Designing a nanobody against Treponema Mu-like prophage protein gp16

The target is Mu-like prophage protein gp16 from Treponema: MDKRSNRSRLISLIHAQKNSAGLDEETYRLIVSGATGKHSCSECSMKELKEIFSDLNSVLSKQGKECYSFYPRWENPSMCDAVTARAKKLLGKDWKKRLDLFAKSRFKKDSYTKCDNNELKSVMAFLSKIDRKERVAK

The starting nanobody, numbered sequentially along its chain, is: DVQLVESGGGLVQPGGSLRLSCAASESDISTLIIAWYRQGPGEQRELVAVITTADRPGYADSVKGRFTISRDNAKNMVYLLMSNLRPEDTAVYYCNRNRRSPWGQGTQVTVSS

Predicted complex (target, then binder):
């Protein structure tokens, strides 16, 4: 399991983008400075890092190369906990497998725990549909 | 291969302005990161400005606020507008893709009273 923070994971992706784009260190630093006014990613806010990430994906796309995706670990841990608790009650022992299949099918993610807040709202809506069907069937 | 040709250099007084041009042939400049470098007598090439394919510019501290890099994809050109020029800006200026050979001939900029 990757234990790095979302910030550290995004910085790592930005460095991978730099290498894939073939940027030397000096040019890369001017790109960061131009986007943020700062000399390195370690000085940048998450907002600034996301701007750099978007800019470098644009560079890669123009080079005909595969772009990178950033999937932050839960933006709202209480939302993920709420999904987990409800799924355990509604879906029984296969609850995680069923949630992970939904996330993979709908969002191409290996696990619902990798979903962002908007995606977790979709997972909760899925659980709500199941809950309604079970109540009506009685 | 990408061939980049620099032009627009000349003699200018301190405080003056000059616009350098970088023309591309055999490549679509919109797909390239283009940078301007300069080299004074007996010095190493110094990166002064870069423009990404998203048209986001970056500048070395020595020229920030005085130089403006821009791209015109319709004309297949990149420009360096140099304002408030100083004697220390005197150099041969080159445009290039991330320090890749071959380099062009460059264009001489001389700032002198």
């Amino acid at each position: 399991m990757d234990k790095r923070s979302n910030r550290s994971r995004l910085i790592s992706l930005i460095h991978a983008q730099k290498n894939s784009a073939g940027l030397d260190e000096e040019t890369y630093r001017l790109i960061v400075s131009g986007a943020t006014g700062k000399h390195s990613c370690s000085e940048c806010s998450m907002k600034e890092l996301k701007e750099i990430f978007s800019d470098l994906n644009s560079v890669l796309s123009k080079q005909g190369k595969e772009c990178y995706s950033f999937y932050p670990r839960w933006e709202n841990p209480s939302m993920c906990d709420a999904v987990t608790a409800r799924a355990k009650k509604l879906l029984g022992k296969d609850w995680k497998k069923r949630l992970d299949l939904f996330a993979k099918s709908r969002f191409k993610k290996d696990s619902y725990t990798k979903c962002d807040n908007n995606e977790l709202k979709s997972v909760m809506a899925f659980l709500s549909k199941i809950d309604r069907k079970e109540r009506v069937a009685k | 291969d990408v061939q980049l040709v620099e032009s627009g250099g000349g003699l200018v007084q301190p405080g003056g302005s000059l616009r350098l041009s970088c023309a591309a042939s055999e490549s679509d400049i919109s797909t390239l990161i283009i940078a301007w470098y300069r080299q004074g007598p007996g010095e190493q090439r110094e990166l002064v400005a870069v423009i990404t394919t998203a048209d986001r510019p970056g500048y070395a501290d020595s020229v920030k606020g005085r130089f403006t890099i821009s791209r015109d994809n319709a004309k297949n050109m990149v420009y360096l507008l140099m304002s408030n020029l100083r004697p220390e800006d005197t150099a041969v200026y080159y445009c290039n893709r991330n320090r890749r050979s071959p380099w062009g001939q460059g264009t001489q900029v001389t700032v002198s009273s």

All structures and binding effects described here are computed predictions, with no experimental measurement behind them.

Problem: What happens when the binder's CDR1 takes the swap I33Y?

Solution: The result is a large predicted loss. I33 rests against the target's L23 and V59, whereas the tyrosine candidate cannot be placed reliably. A long, polar-tipped ring may fit poorly between these aliphatic side chains. The starting design remains the incumbent, the best so far.

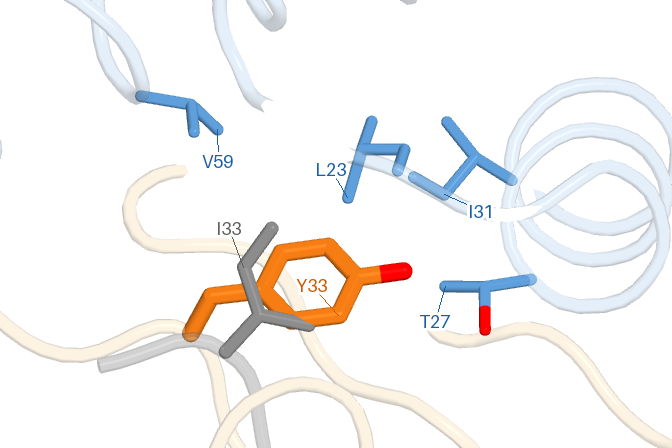
I33Y near target residues L23, T27, I31 and V59, with the old side chain gray, the new one orange and the target's residues blue. The close-ups each come from a single predicted structure, whose polar contacts are dashed; some don't hold up in repeat predictions, and the text doesn't count them.

Problem: How does the binder fare with N98F in CDR3?

Solution: This swap is predicted to impair binding severely. N98 hydrogen-bonds to the target's T27 and the backbone of G22 and D24, and touches L23. With phenylalanine, no dependable complex emerges, perhaps because a wholly nonpolar ring suits this polar spot badly. The incumbent stays.

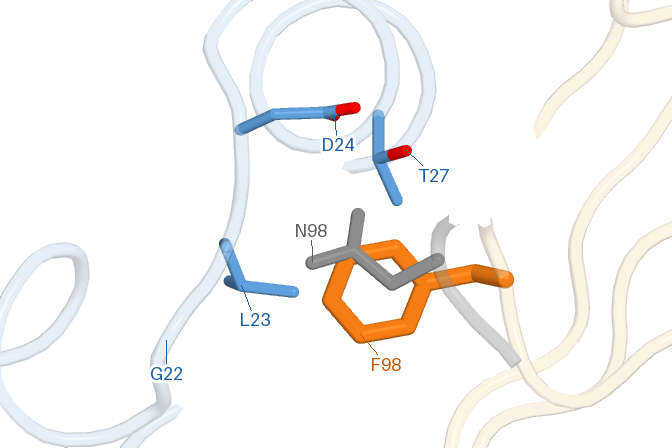
N98F beside target residues G22, L23, D24 and T27.

Problem: What do T52F and G58D do together in the binder's CDR2?

Solution: The candidate is a far poorer predicted binder and is dropped. In the incumbent, T52 lies against the target's I31, while G58 only grazes L30 and G34. The candidate's placement is uncertain. Either added bulk or a charge near a hydrophobic surface could be responsible, and the pairing prevents us from telling which.

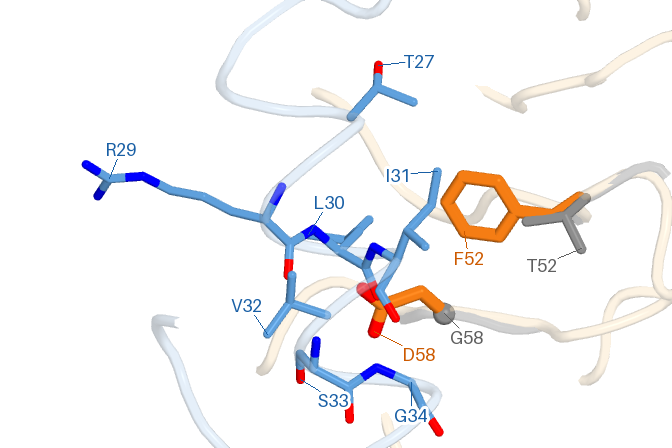
T52F and G58D laid onto the earlier design's pose, near target residues L30, I31 and G34.

Problem: What follows from V50L, also in the binder's CDR2?

Solution: It is predicted to improve binding. Valine reaches only the target's L30, but leucine also meets T27 and I31. The longer side chain probably covers this largely hydrophobic helix face better, although the binder's N98 loses its contact with target L23. This candidate becomes the incumbent.

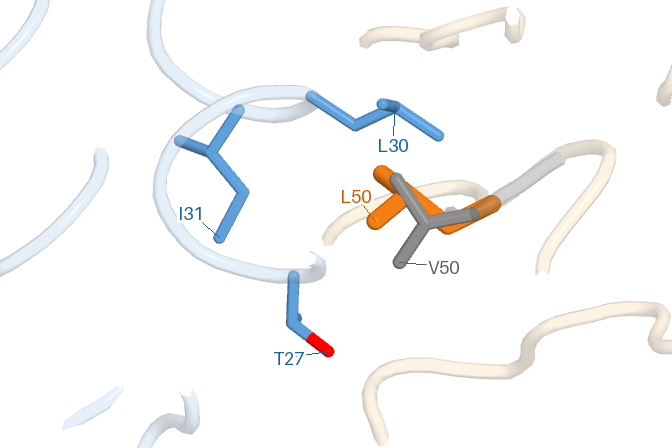
V50L against target residues T27, L30 and I31.

Problem: What is the effect of L50F at the same binder position?

Solution: The swap is predicted to be very harmful. Leucine's fit against the target's T27, L30 and I31 gives way to an unreliable model of the complex. Hydrophobicity alone is evidently not enough, and the rigid ring may be too large. L50 stays.

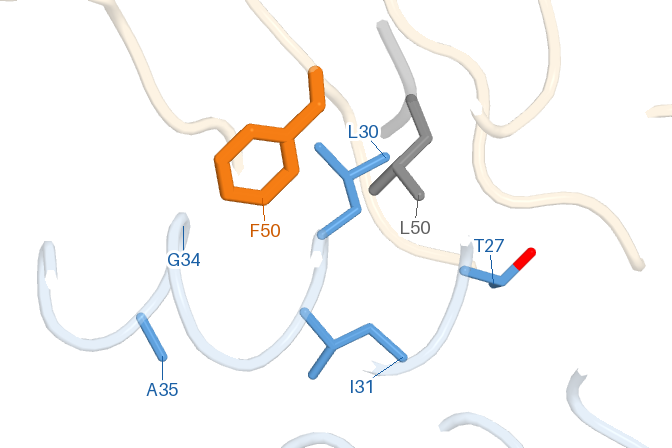
L50F near target residues T27, L30, I31 and G34.

Problem: How does the binder respond to T31L in CDR1 combined with G58A in CDR2?

Solution: The pair brings a predicted gain. The binder's L31 leans on target K62, as threonine did. A58 settles against target L30, which glycine hardly reached, and the binder's N98 regains its contact with target L23. The added methyl group plausibly fills a small gap, but neither swap is tested alone, so neither can take the credit. Both enter the incumbent.

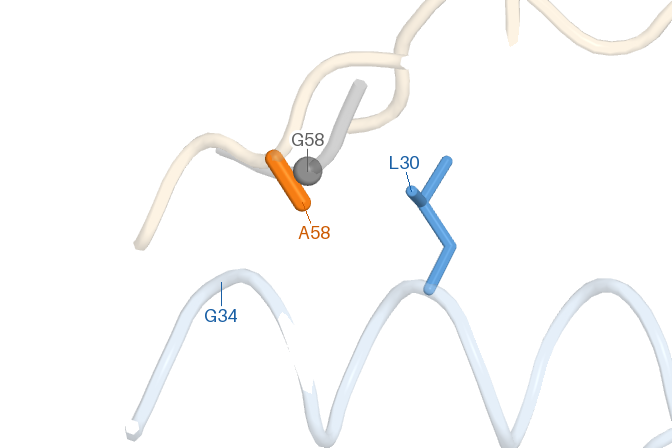
G58A beside target residues L30 and G34.

Problem: What does L50I do in the binder's CDR2?

Solution: It makes a much poorer predicted binder. Isoleucine keeps the contacts with the target's L30 and I31 but misses T27, and the binder's T53 no longer rests on target V59. Like valine, isoleucine branches close to the backbone, so shape appears to matter even at equal size. The incumbent keeps leucine.

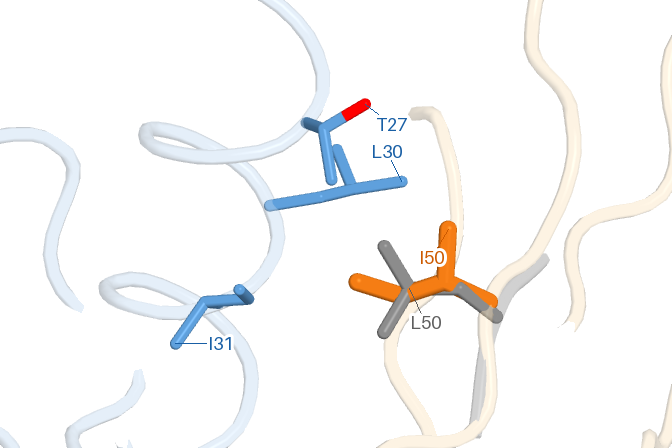
L50I against target residues T27, L30 and I31.

Problem: What comes of I33A in the binder's CDR1?

Solution: A large predicted loss follows. In the incumbent, I33 touches the target's V59, while the alanine candidate has no trustworthy position on the target. Taken with the tyrosine result, this suggests a need for a medium-sized hydrophobic side chain. I33 is retained.

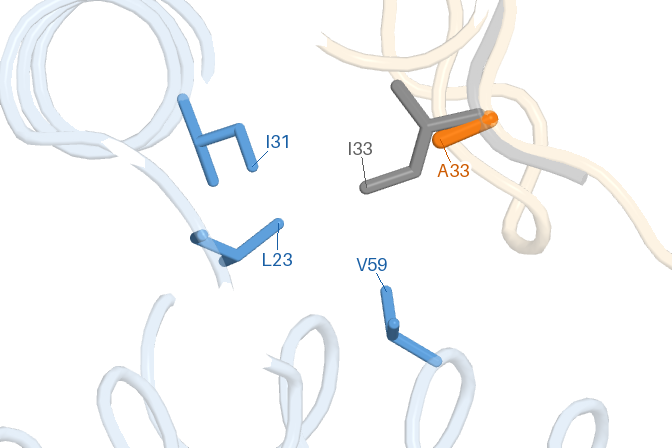
I33A laid onto the earlier design's pose, near target residues L23, I31 and V59.

Problem: How does R56D in CDR2 affect the binder?

Solution: It is predicted to impair binding greatly. R56 lies across the target's G34 and A35 and forms salt bridges with E51 and D55. With aspartate, the binding arrangement is unresolved. A negative charge would be expected to repel those acidic partners, and the incumbent keeps its arginine.

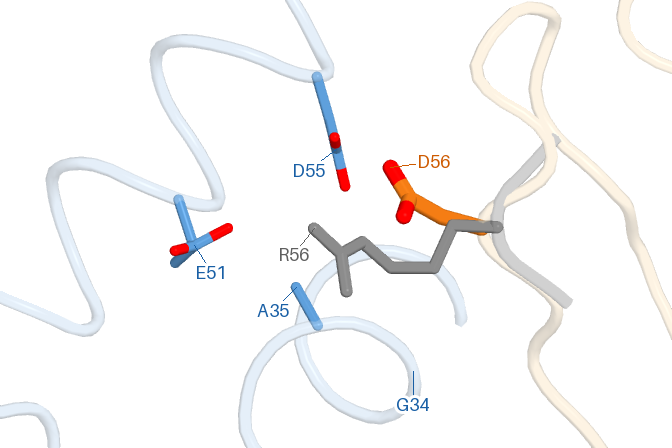
R56D laid onto the earlier design's pose, near target residues G34, A35, E51 and D55.

Problem: Where does L50R in CDR2 leave the binder?

Solution: The candidate is a far poorer predicted binder. Leucine nestles against the target's T27, L30 and I31, but arginine yields no convincing complex. Burying a long, charged side chain on that patch is probably costly. The incumbent is unchanged.

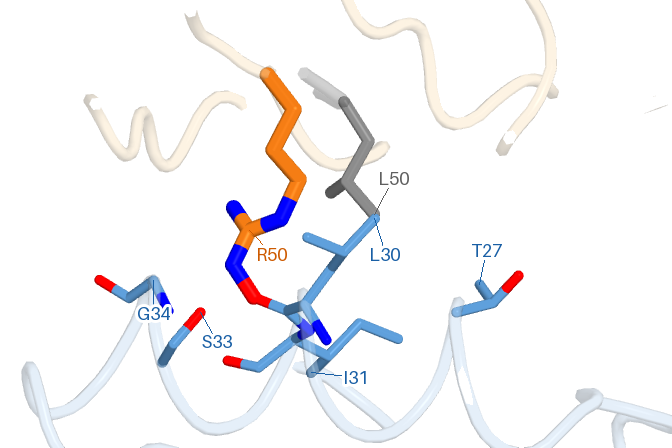
L50R near target residues T27, L30, I31 and G34.

Problem: What happens with N98H in the binder's CDR3?

Solution: The swap is predicted to be harmless, though it offers no clear gain. Histidine rests against the target's T27, giving up asparagine's hydrogen bonds and its contact with L23. Those bonds therefore seem dispensable, and their loss alone is unlikely to explain the phenylalanine result. The incumbent stays as it is.

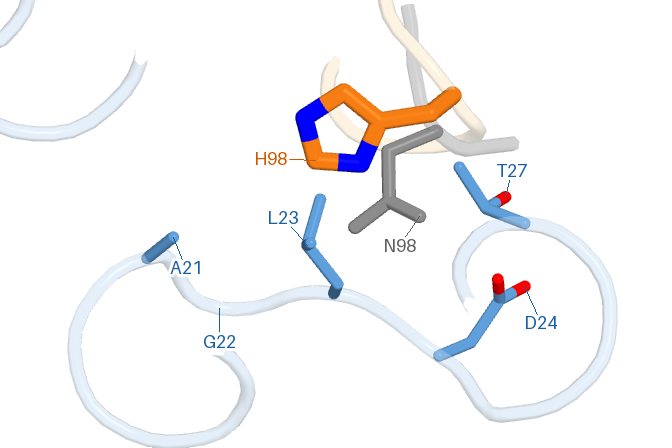
N98H beside target residues G22, L23, D24 and T27.

Problem: And how does the binder do with N98K?

Solution: Lysine is predicted to be helpful. It gives up asparagine's contacts with the target's G22, L23 and T27 and merely brushes D24, so direct contacts do not explain the gain. A positive charge near the target's acidic D24 and E26 might help, although no salt bridge from K98 is modelled. The swap joins the incumbent.

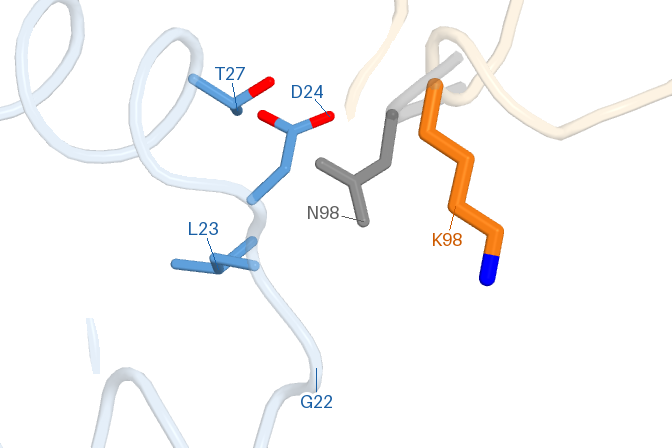
N98K near target residues G22, L23, D24 and T27.

Problem: What is the outcome of R56Y in the binder's CDR2?

Solution: It is predicted to be very harmful. Tyrosine cannot reproduce arginine's salt bridges to the target's E51 and D55, and the candidate finds no well-defined placement. Since neutral and negative replacements both fare badly, arginine's positive charge probably matters, perhaps along with its reach. R56 remains.

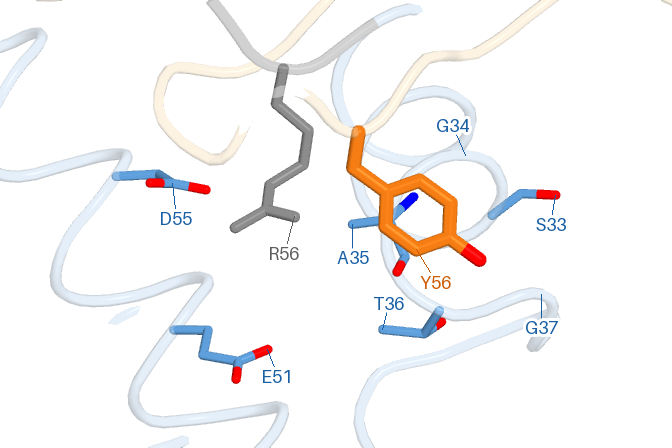
R56Y near target residues G34, A35, E51 and D55.

Problem: What does Y59L, in CDR2, mean for the binder?

Solution: Predicted binding is essentially unchanged. Both side chains only skim the target's L30, which suggests that this position contributes little at the edge of the interface. The incumbent keeps Y59.

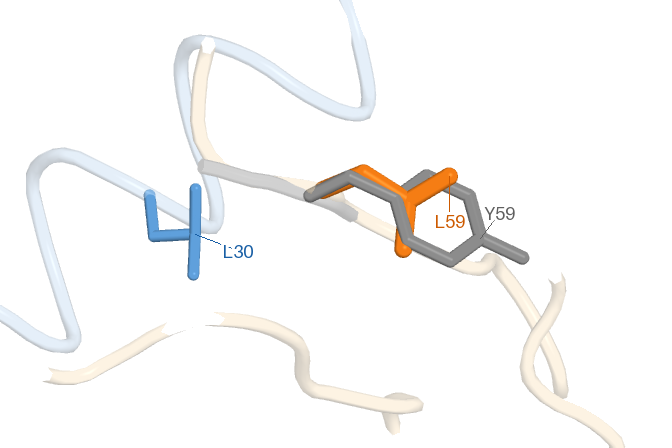
Y59L beside target residue L30.

Problem: How do T53V and A58P act together in the binder's CDR2?

Solution: They cause a large predicted loss and are not kept. T53 hydrogen-bonds to the target's S58 side chain and the backbone of S58 and V59, and lies against V59 and K62. The binder's A58 touches target L30. The candidate cannot be positioned with any certainty. Valine lacks threonine's hydroxyl and proline could distort the backbone, but their effects cannot be separated here.

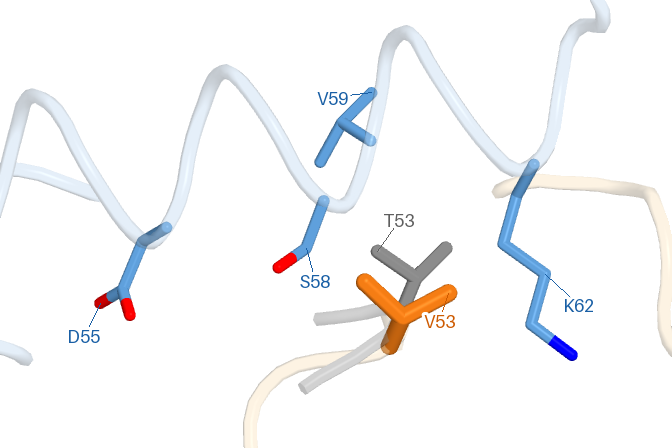
T53V near target residues D55, S58, V59 and K62.

The best design overall carries T31L, V50L, G58A and N98K. It is a far better predicted binder than the start, and its interface is modelled with confidence.

Its sequence is: DVQLVESGGGLVQPGGSLRLSCAASESDISLLIIAWYRQGPGEQRELVALITTADRPAYADSVKGRFTISRDNAKNMVYLLMSNLRPEDTAVYYCNRKRRSPWGQGTQVTVSS

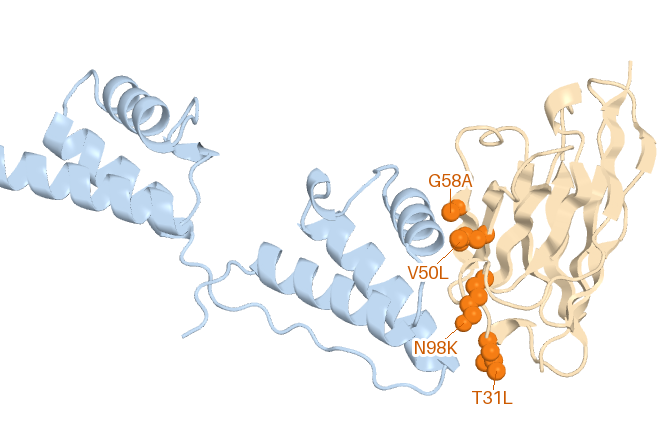
The whole final complex, with the target pale blue, the binder pale orange and the side chains that differ from the start shown as orange spheres.

The predictions favor a binder that covers the target's T27, L30 and I31 with well-fitted side chains. Binder position 50 does best with leucine, supported by L47 and A58 on target L30 and by T52 on target I31. Binder position 33 favors a medium aliphatic residue, isoleucine, against target V59, while L31 rests on target K62.

Around this core, the predictions favor positive charge facing the target's acidic residues. The binder's R56 pairs with target E51 and D55, its R99 pairs with target E26, and lysine is preferred at binder position 98, near target D24. The binder's T53 supplies hydrogen bonds around target S58, though its importance is not tested alone.

On the binder, the predictions argue against the aromatic swaps I33Y, L50F, R56Y and N98F, against shrinking I33 to alanine, against isoleucine or arginine at 50, and against reversing the charge at 56. T52F with G58D, and T53V with A58P, are disfavored as pairs.